# Nanobody design against a bacteriocin immunity protein

The target was a bacteriocin immunity protein from Lewinellaceae, possibly a single domain of it.

Target sequence: MSINEILQAQFLEVVENQLRMDDPAETRLTLERLEQAGYSRQDSKKMISACVAVAIADTLSSNEPFDEARYIKNLNRLPDLPE

Starting nanobody, numbered sequentially along the chain: EVQLQASGGGLVQAGGSLRLSCAASGRPISRYVVAWFRQAPGKEREFVTAIFGNGGITSYTDSVKGRFTISRDNAKNTVYLEMNSLKPEDTAVYYCATYRYRVVGYGVYPITDEYWGQGTQVTVSS

Predicted structure:
Amino acid sequence: MSINEILQAQFLEVVENQLRMDDPAETRLTLERLEQAGYSRQDSKKMISACVAVAIADTLSSNEPFDEARYIKNLNRLPDLPE
Amino acid sequence: EVQLQASGGGLVQAGGSLRLSCAASGRPISRYVVAWFRQAPGKEREFVTAIFGNGGITSYTDSVKGRFTISRDNAKNTVYLEMNSLKPEDTAVYYCATYRYRVVGYGVYPITDEYWGQGTQVTVSS
Repeated sequence: MSINEILQAQFLEVVENQLRMDDPAETRLTLERLEQAGYSRQDSKKMISACVAVAIADTLSSNEPFDEARYIKNLNRLPDLPE
Repeated sequence: EVQLQASGGGLVQAGGSLRLSCAASGRPISRYVVAWFRQAPGKEREFVTAIFGNGGITSYTDSVKGRFTISRDNAKNTVYLEMNSLKPEDTAVYYCATYRYRVVGYGVYPITDEYWGQGTQVTVSS
């Protein structure tokens, strides 16, 4: 398994944990919104996982804690790309 | 460059516990995704767990959830893997690795080559 595949699986697993715990609830609400808009469940989770990956990348470069407000803002922008 | 030293392996009976350490030098571990992988004889290396960023976000492969815990001590530049309720199928050489990534579109791509430590043997007898 390539590092790209491992990274994708790692971030998808974070999304799965959020859905399982319903924390934050915005992850579930975004998944529902995207599915109602016609995206597959798999594609919707991938889009959400990109928002997770962006938020975590900031913590690695700046040594700042996870920015939940930015994560939720990016969720609300989907399917537009996260900023 | 990053140099990694994995340690803490050994022989343990099923149901037992071990704590592995991945000590890093060269760069702060907090700037990397740090992950544990394992390789059983005759099998491909498989992902076990990773820790991300300053917030302590973690991921685990299904077979270890609830039994394994990854943690990080930035002051010691070290990542730990606490393994509880060990099973014979957990027998493997365990490796720690570091990597970084960027996001392009919805995709995630490594920025630099990954770094790997020497492995540590974990043997779980039944």

All structures here were computed rather than measured, so every effect on binding is a prediction.

## CDR1 and the middle of CDR3

R31N+Y106V probably left the binder holding the target less tightly. In CDR1, R31 had hydrogen bonded to the backbone of target S61, which the shorter asparagine did not reach. In CDR3, valine kept the tyrosine's contacts with target K46, M47 and L81 but lost A50 and a hydrogen bond to the P79 backbone. Either change could have been responsible, and the starting design remained the running best.

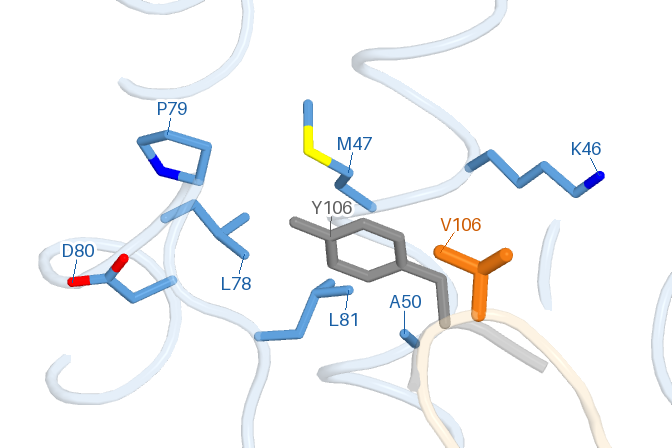
Y106V near target K46, M47, A50 and L81, with the old side chain gray, the new one orange and target residues blue. Each close-up shows one of several predicted models, with close polar atoms joined by dashes; the text counts only contacts that most of the models share.

In this model, S30T+V108I appeared to make the binder no better or worse at binding. Threonine in CDR1, like serine, only grazed target L60 and N63. Isoleucine in CDR3 retained valine's nonpolar contacts with target L7 and F11 and added A53, suggesting room for a slightly larger group but little reward.

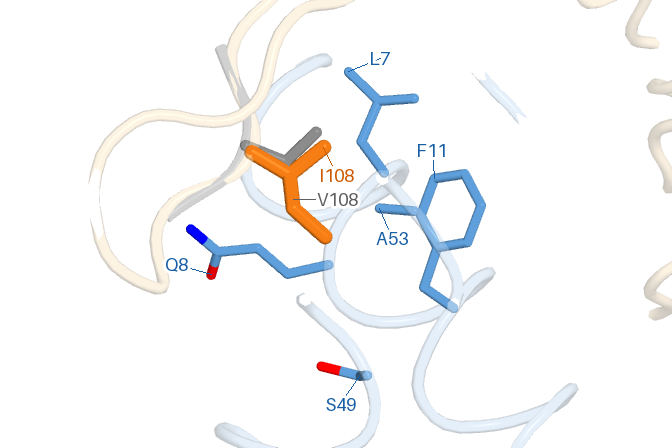
V108I beside target L7, F11 and A53.

Predicted binding deteriorated after A35V+V108F. Position 35 in CDR1 hardly met the target with either residue. F108 kept target F11 but traded L7 for N4 and Q8, and binder Y99 lost its hydrogen bond to target Q10. The ring may have been too bulky for valine's place, though A35V was not tested separately.

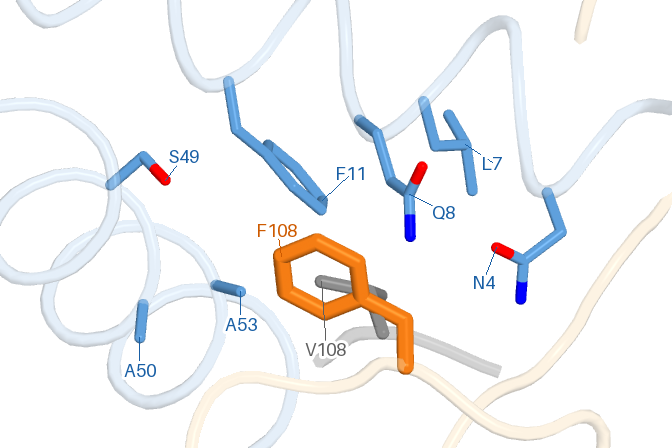
V108F among target N4, L7, Q8 and F11.

## Position 32 and the flanks of CDR3

Y32F+Y99D probably weakened binding greatly. Both rings at CDR1 position 32 merely brushed target L60. In CDR3, Y99 had rested against target I3 and L7 and hydrogen bonded to Q10, whereas aspartate retained only I3. Replacing a ring with a short, charged group beside nonpolar residues was the likelier cause.

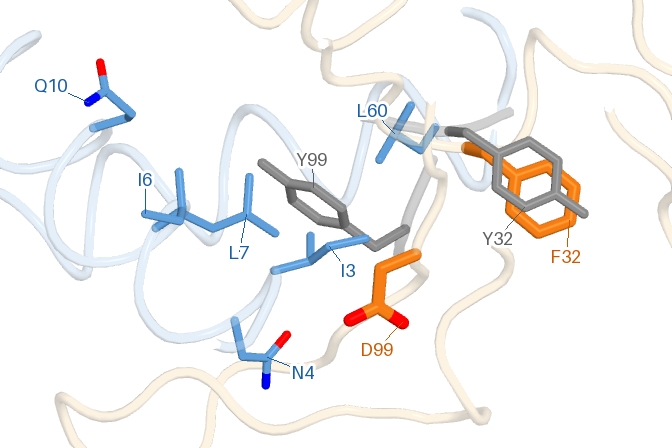
Y99D and Y32F with target I3, L7, Q10 and L60.

R31I+Y106I appeared, in the model, to make the binder worse at binding. Isoleucine at 31 could not reproduce arginine's hydrogen bond to target S61. I106 stayed against target K46, M47 and L81 but lost A50 and the bond to P79. As in the first variant, the two positions changed together, so their costs could not be separated.

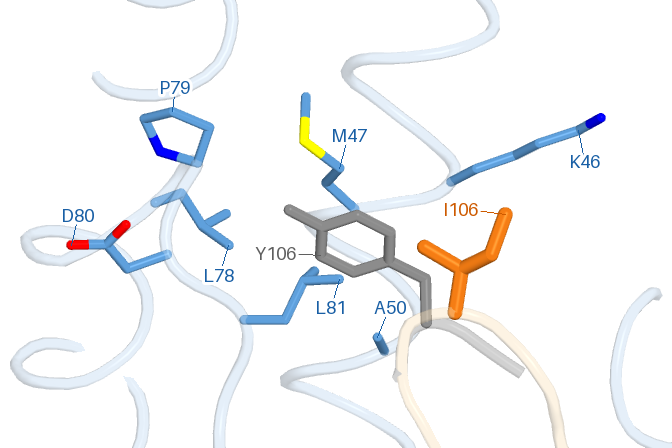
Y106I near target K46, M47, P79 and L81.

Predicted binding fell sharply after Y32E+G105L. Y32 had only skimmed target L60, and G105 in CDR3 had skimmed target A50 and L81. The variant could not be placed reliably on the target, leaving no contacts to compare. Glycine permits backbone shapes that leucine resists, so a distorted loop was one possibility, and the new charge at 32 was another.

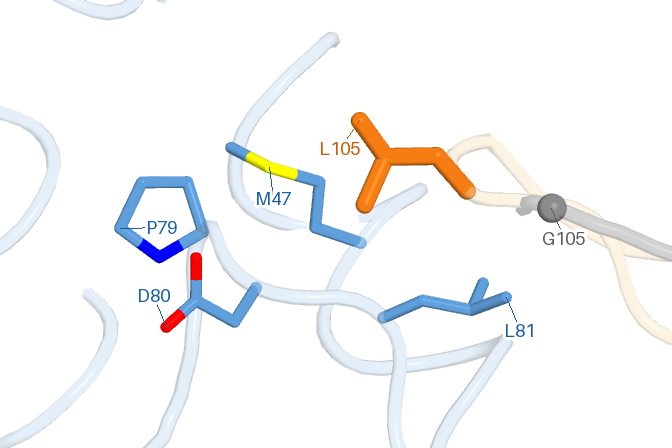
G105L near target M47, P79, D80 and L81.

Y32G probably left binding just as tight. Glycine, like tyrosine, had only marginal contact with target L60. Removing the whole side chain at no apparent cost suggested that this ring contributed little to the interface.

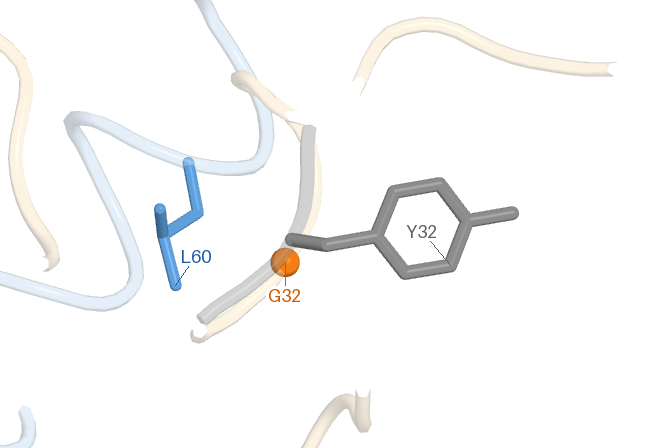
Y32G beside target L60.

In the model, Y109A+P110D seemed to leave binding neither better nor worse. In CDR3, Y109 had lightly touched target N4 and L7, and A109 now hydrogen bonded to N4 through its backbone. Aspartate gave up proline's contacts with target I3, N4 and L7. New contacts elsewhere, including binder Y106 with target L78 and D80, may have compensated.

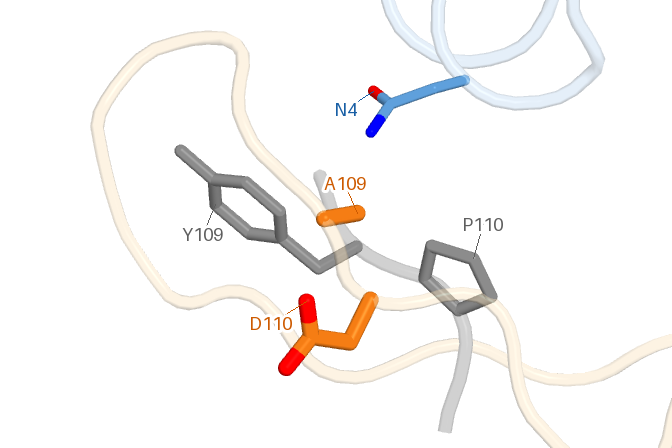
P110D and Y109A near target N4, with the old binder laid onto the new pose.

Computed binding declined after Y32K+Y99V. Lysine found no stable partner on the target. Valine preserved Y99's contacts with target I3 and L7 but had no hydroxyl for Q10, and binder R31 lost its bond to target S61. The smaller residue at 99 may have been costly, although tolerance of glycine at 32 did not guarantee tolerance of a charge there.

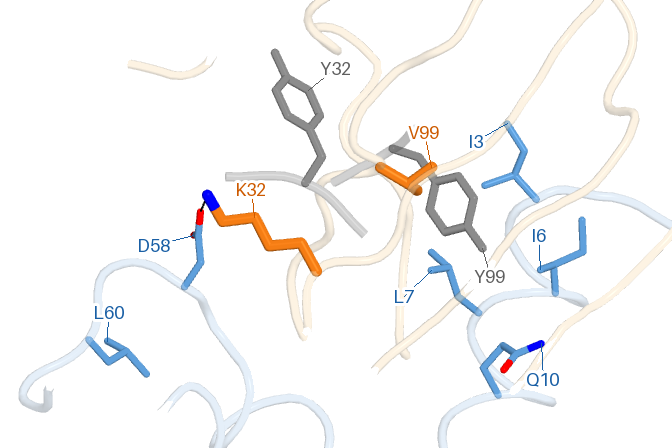
Y99V and Y32K with target I3, L7, Q10 and L60.

Y109F probably left the binder holding on just as tightly. Both rings lay at the fringe of target N4 and L7, so the hydroxyl seemed dispensable in this pose. The starting design was still the running best.

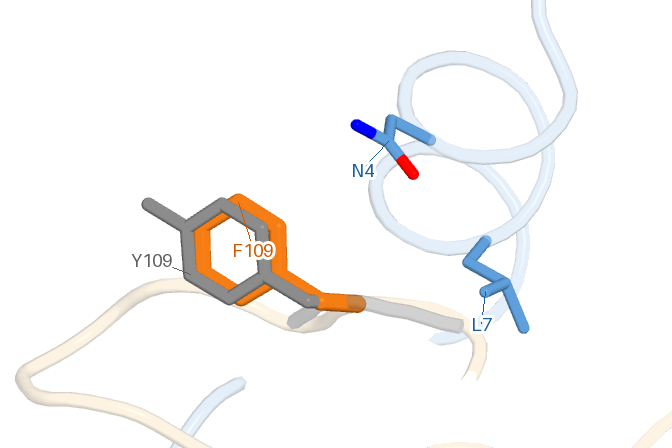
Y109F beside target N4 and L7.

## Position 101 and CDR2

Y101R+Y106F appeared to make the modelled binder far worse at binding, and no trustworthy pose emerged. Y101 in CDR3 had nestled among target L7, F11, A53, A57 and L60, hydrogen bonding to the backbone of A53 and A57. Arginine would bring a charge into this nonpolar site, plausibly a greater disturbance than F106 lacking the hydroxyl for target P79.

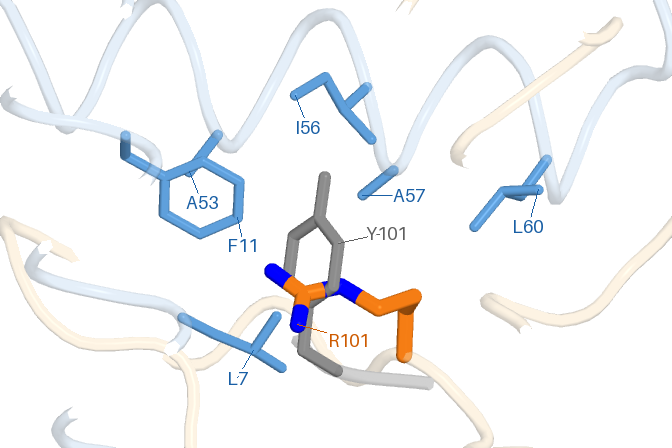
Y101R among target L7, F11, A53, A57 and L60.

Predicted binding deteriorated severely after S59D+Y101K, again without a reliable pose. Lysine offered the nonpolar site a charged chain in place of a ring. In CDR2, S59 had touched target Q10 and E13, so aspartate could also have been repelled by that glutamate.

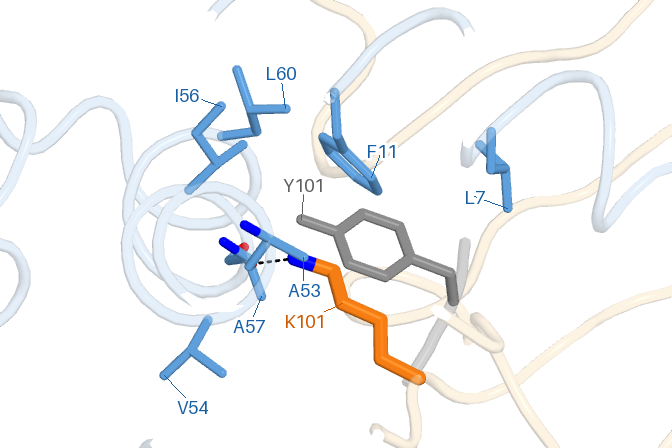
Y101K among target L7, F11, A53, A57 and L60.

N54I+P110E probably tightened binding, and this variant became the running best. In CDR2, isoleucine exchanged asparagine's hydrogen bonds with target T59 and N63 for close contact with N63, while keeping E64. Glutamate lost proline's contacts with target I3, N4 and L7, but the backbone of binder G107 gained a hydrogen bond to target Q8. Removing proline may have let CDR3 resettle, yet neither change was isolated, and P110D had brought no gain in its own pairing.

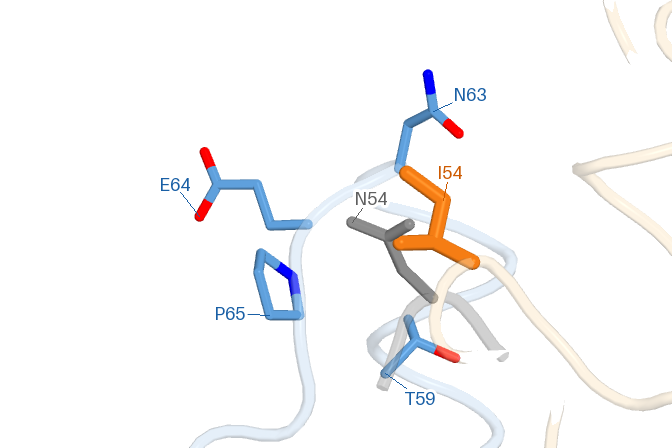
N54I beside target T59, N63 and E64.

In this model, I54L+Y101G appeared to leave the binder much worse at binding than the new running best. Leucine kept target N63 and E64 and added T59. Glycine, however, lost the ring's contacts with target F11, A53 and A57 and its hydrogen bonds, only grazing L7. Every variant lacking Y101 had done very poorly, which pointed to the loss of tyrosine itself and not just to added charge.

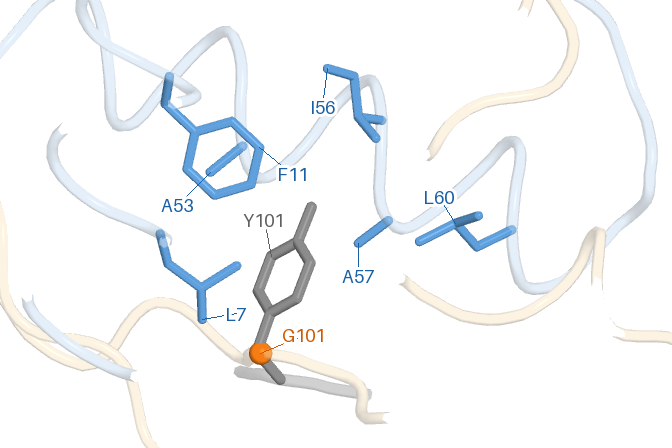
Y101G with target L7, F11, A53 and A57.

## The far end of CDR3 and the rim of CDR2

Predicted binding improved after Y106V+E110M, and both changes were carried forward. Valine kept target K46 and M47 while losing A50, L81 and the hydrogen bonds to P79 and L81. Neither residue at 110 held a lasting target contact. The contacts did not explain the gain, though shedding a negative charge near an acidic target might have helped. Since Y106V was acceptable here, the earlier setbacks may have owed more to losing R31.

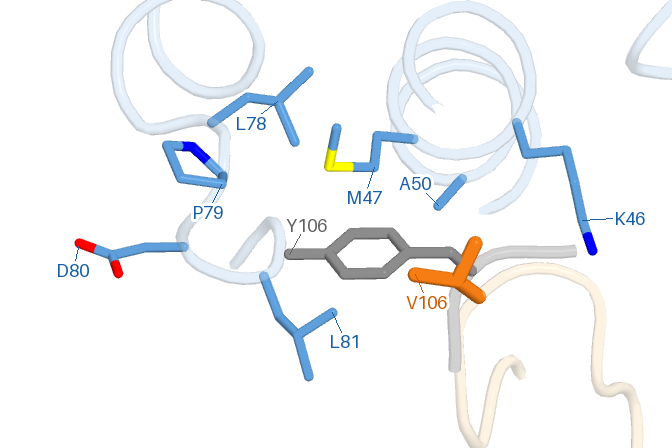
Y106V near target K46, M47, P79 and L81.

I57L probably strengthened binding further and joined the running best. This CDR2 side chain switched partners from target I56 to V14, while binder Y99 lost contact with target L7. As a lone change, it earned the credit. Leucine and isoleucine are equally large and similarly nonpolar, so a better-fitting branch position was a reasonable inference.

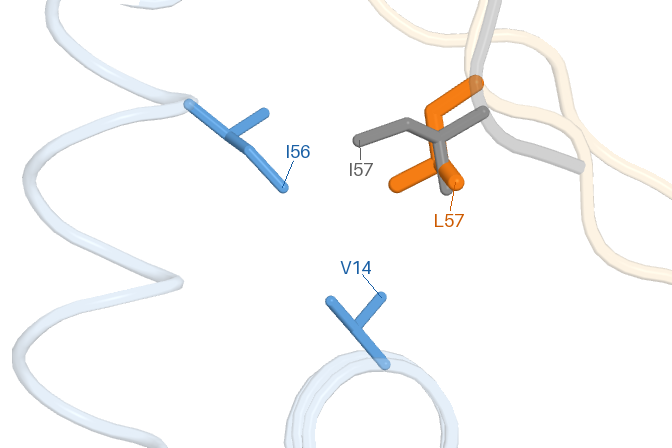
I57L beside target V14 and I56.

S30A+Y109N appeared to make the binder worse at binding in this model. By now, S30 hydrogen bonded to target N63, and Y109 had moved in against target N4, L7, Q8, F11 and A53. Alanine lost the serine's bond, while asparagine hydrogen bonded to N4 but abandoned the ring's broad contact. Both losses could have mattered, since positions that were once peripheral had become engaged.

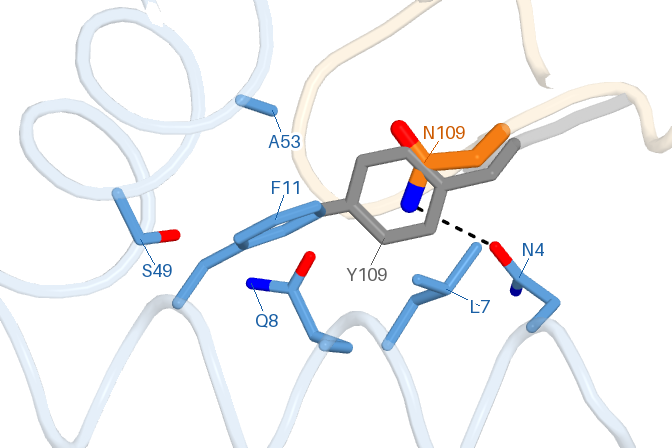
Y109N among target N4, L7, Q8, F11 and A53.

Predicted binding remained comparable after I54T, which was not kept. Threonine only brushed target T59, N63 and E64, where isoleucine had sat against N63 and E64, and binder S59 gained a hydrogen bond to target Q10. Close nonpolar contact at 54 therefore seemed unnecessary.

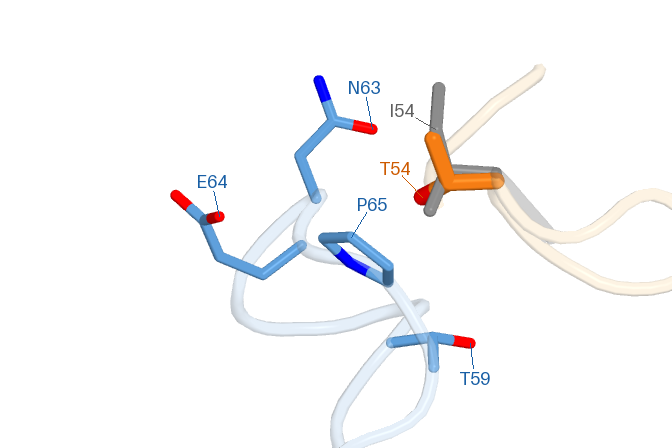
I54T beside target T59, N63 and E64.

A50G+Y109W probably left the binder far less tightly bound. Binder position 50 in CDR2 scarcely touched target Q10 before or after. Tryptophan covered the same target residues as tyrosine plus the target's A50, while binder F52 lost target L7. The contacts did not account for so large a drop. The bigger ring may have strained the fit, or glycine may have loosened CDR2.

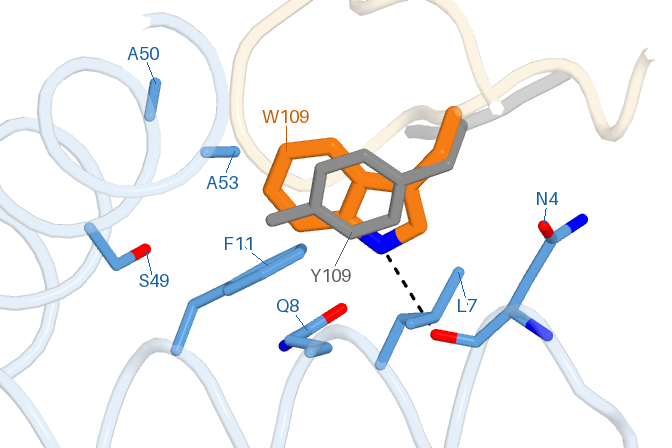
Y109W among target N4, L7, Q8, F11, A50 and A53.

## What the target wants from a binder

The best design overall carried N54I+I57L+Y106V+P110M. It had a confidently modelled interface and was predicted to bind far better than the start.

Final sequence: EVQLQASGGGLVQAGGSLRLSCAASGRPISRYVVAWFRQAPGKEREFVTAIFGIGGLTSYTDSVKGRFTISRDNAKNTVYLEMNSLKPEDTAVYYCATYRYRVVGVGVYMITDEYWGQGTQVTVSS

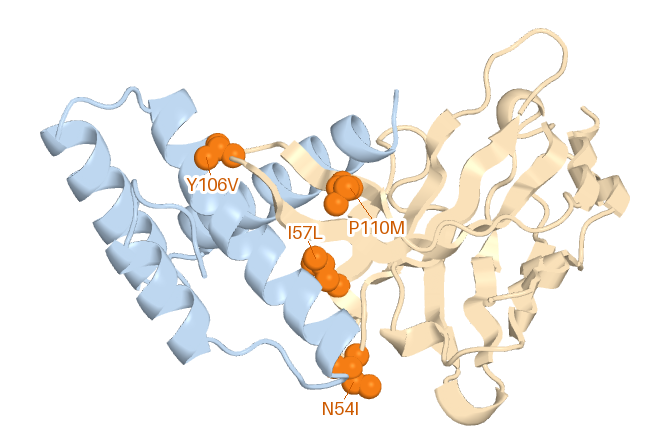
The final complex, with the target pale blue, the binder pale orange and side chains that differ from the start as orange spheres.

The predictions favored aromatic side chains over the target's nonpolar helical surface at L7, F11, A53, I56 and A57. Binder Y101 suited it with both a ring and hydrogen bonding to the backbone, supported by F52 and, in the final pose, Y109. Around this core, the models favored leucine at binder position 57 against target V14 and retention of Y99 by target I3. Valine at 106 sufficed against target K46 and M47.

Polar contacts in the final model tied binder S30 to target N63, R31 to the S61 backbone, K65 to E13, and the CDR3 backbone to N4 and Q8. Binder position 54 accepted isoleucine or threonine, 32 tolerated glycine, and 110 needed no direct contact.

The predictions argued against replacing Y101, shrinking or charging 99, and giving up R31. They also cautioned against phenylalanine at 108, tryptophan or asparagine at 109, and leucine at 105. All these warnings came from paired changes, with the repeated results at 101 giving the strongest support.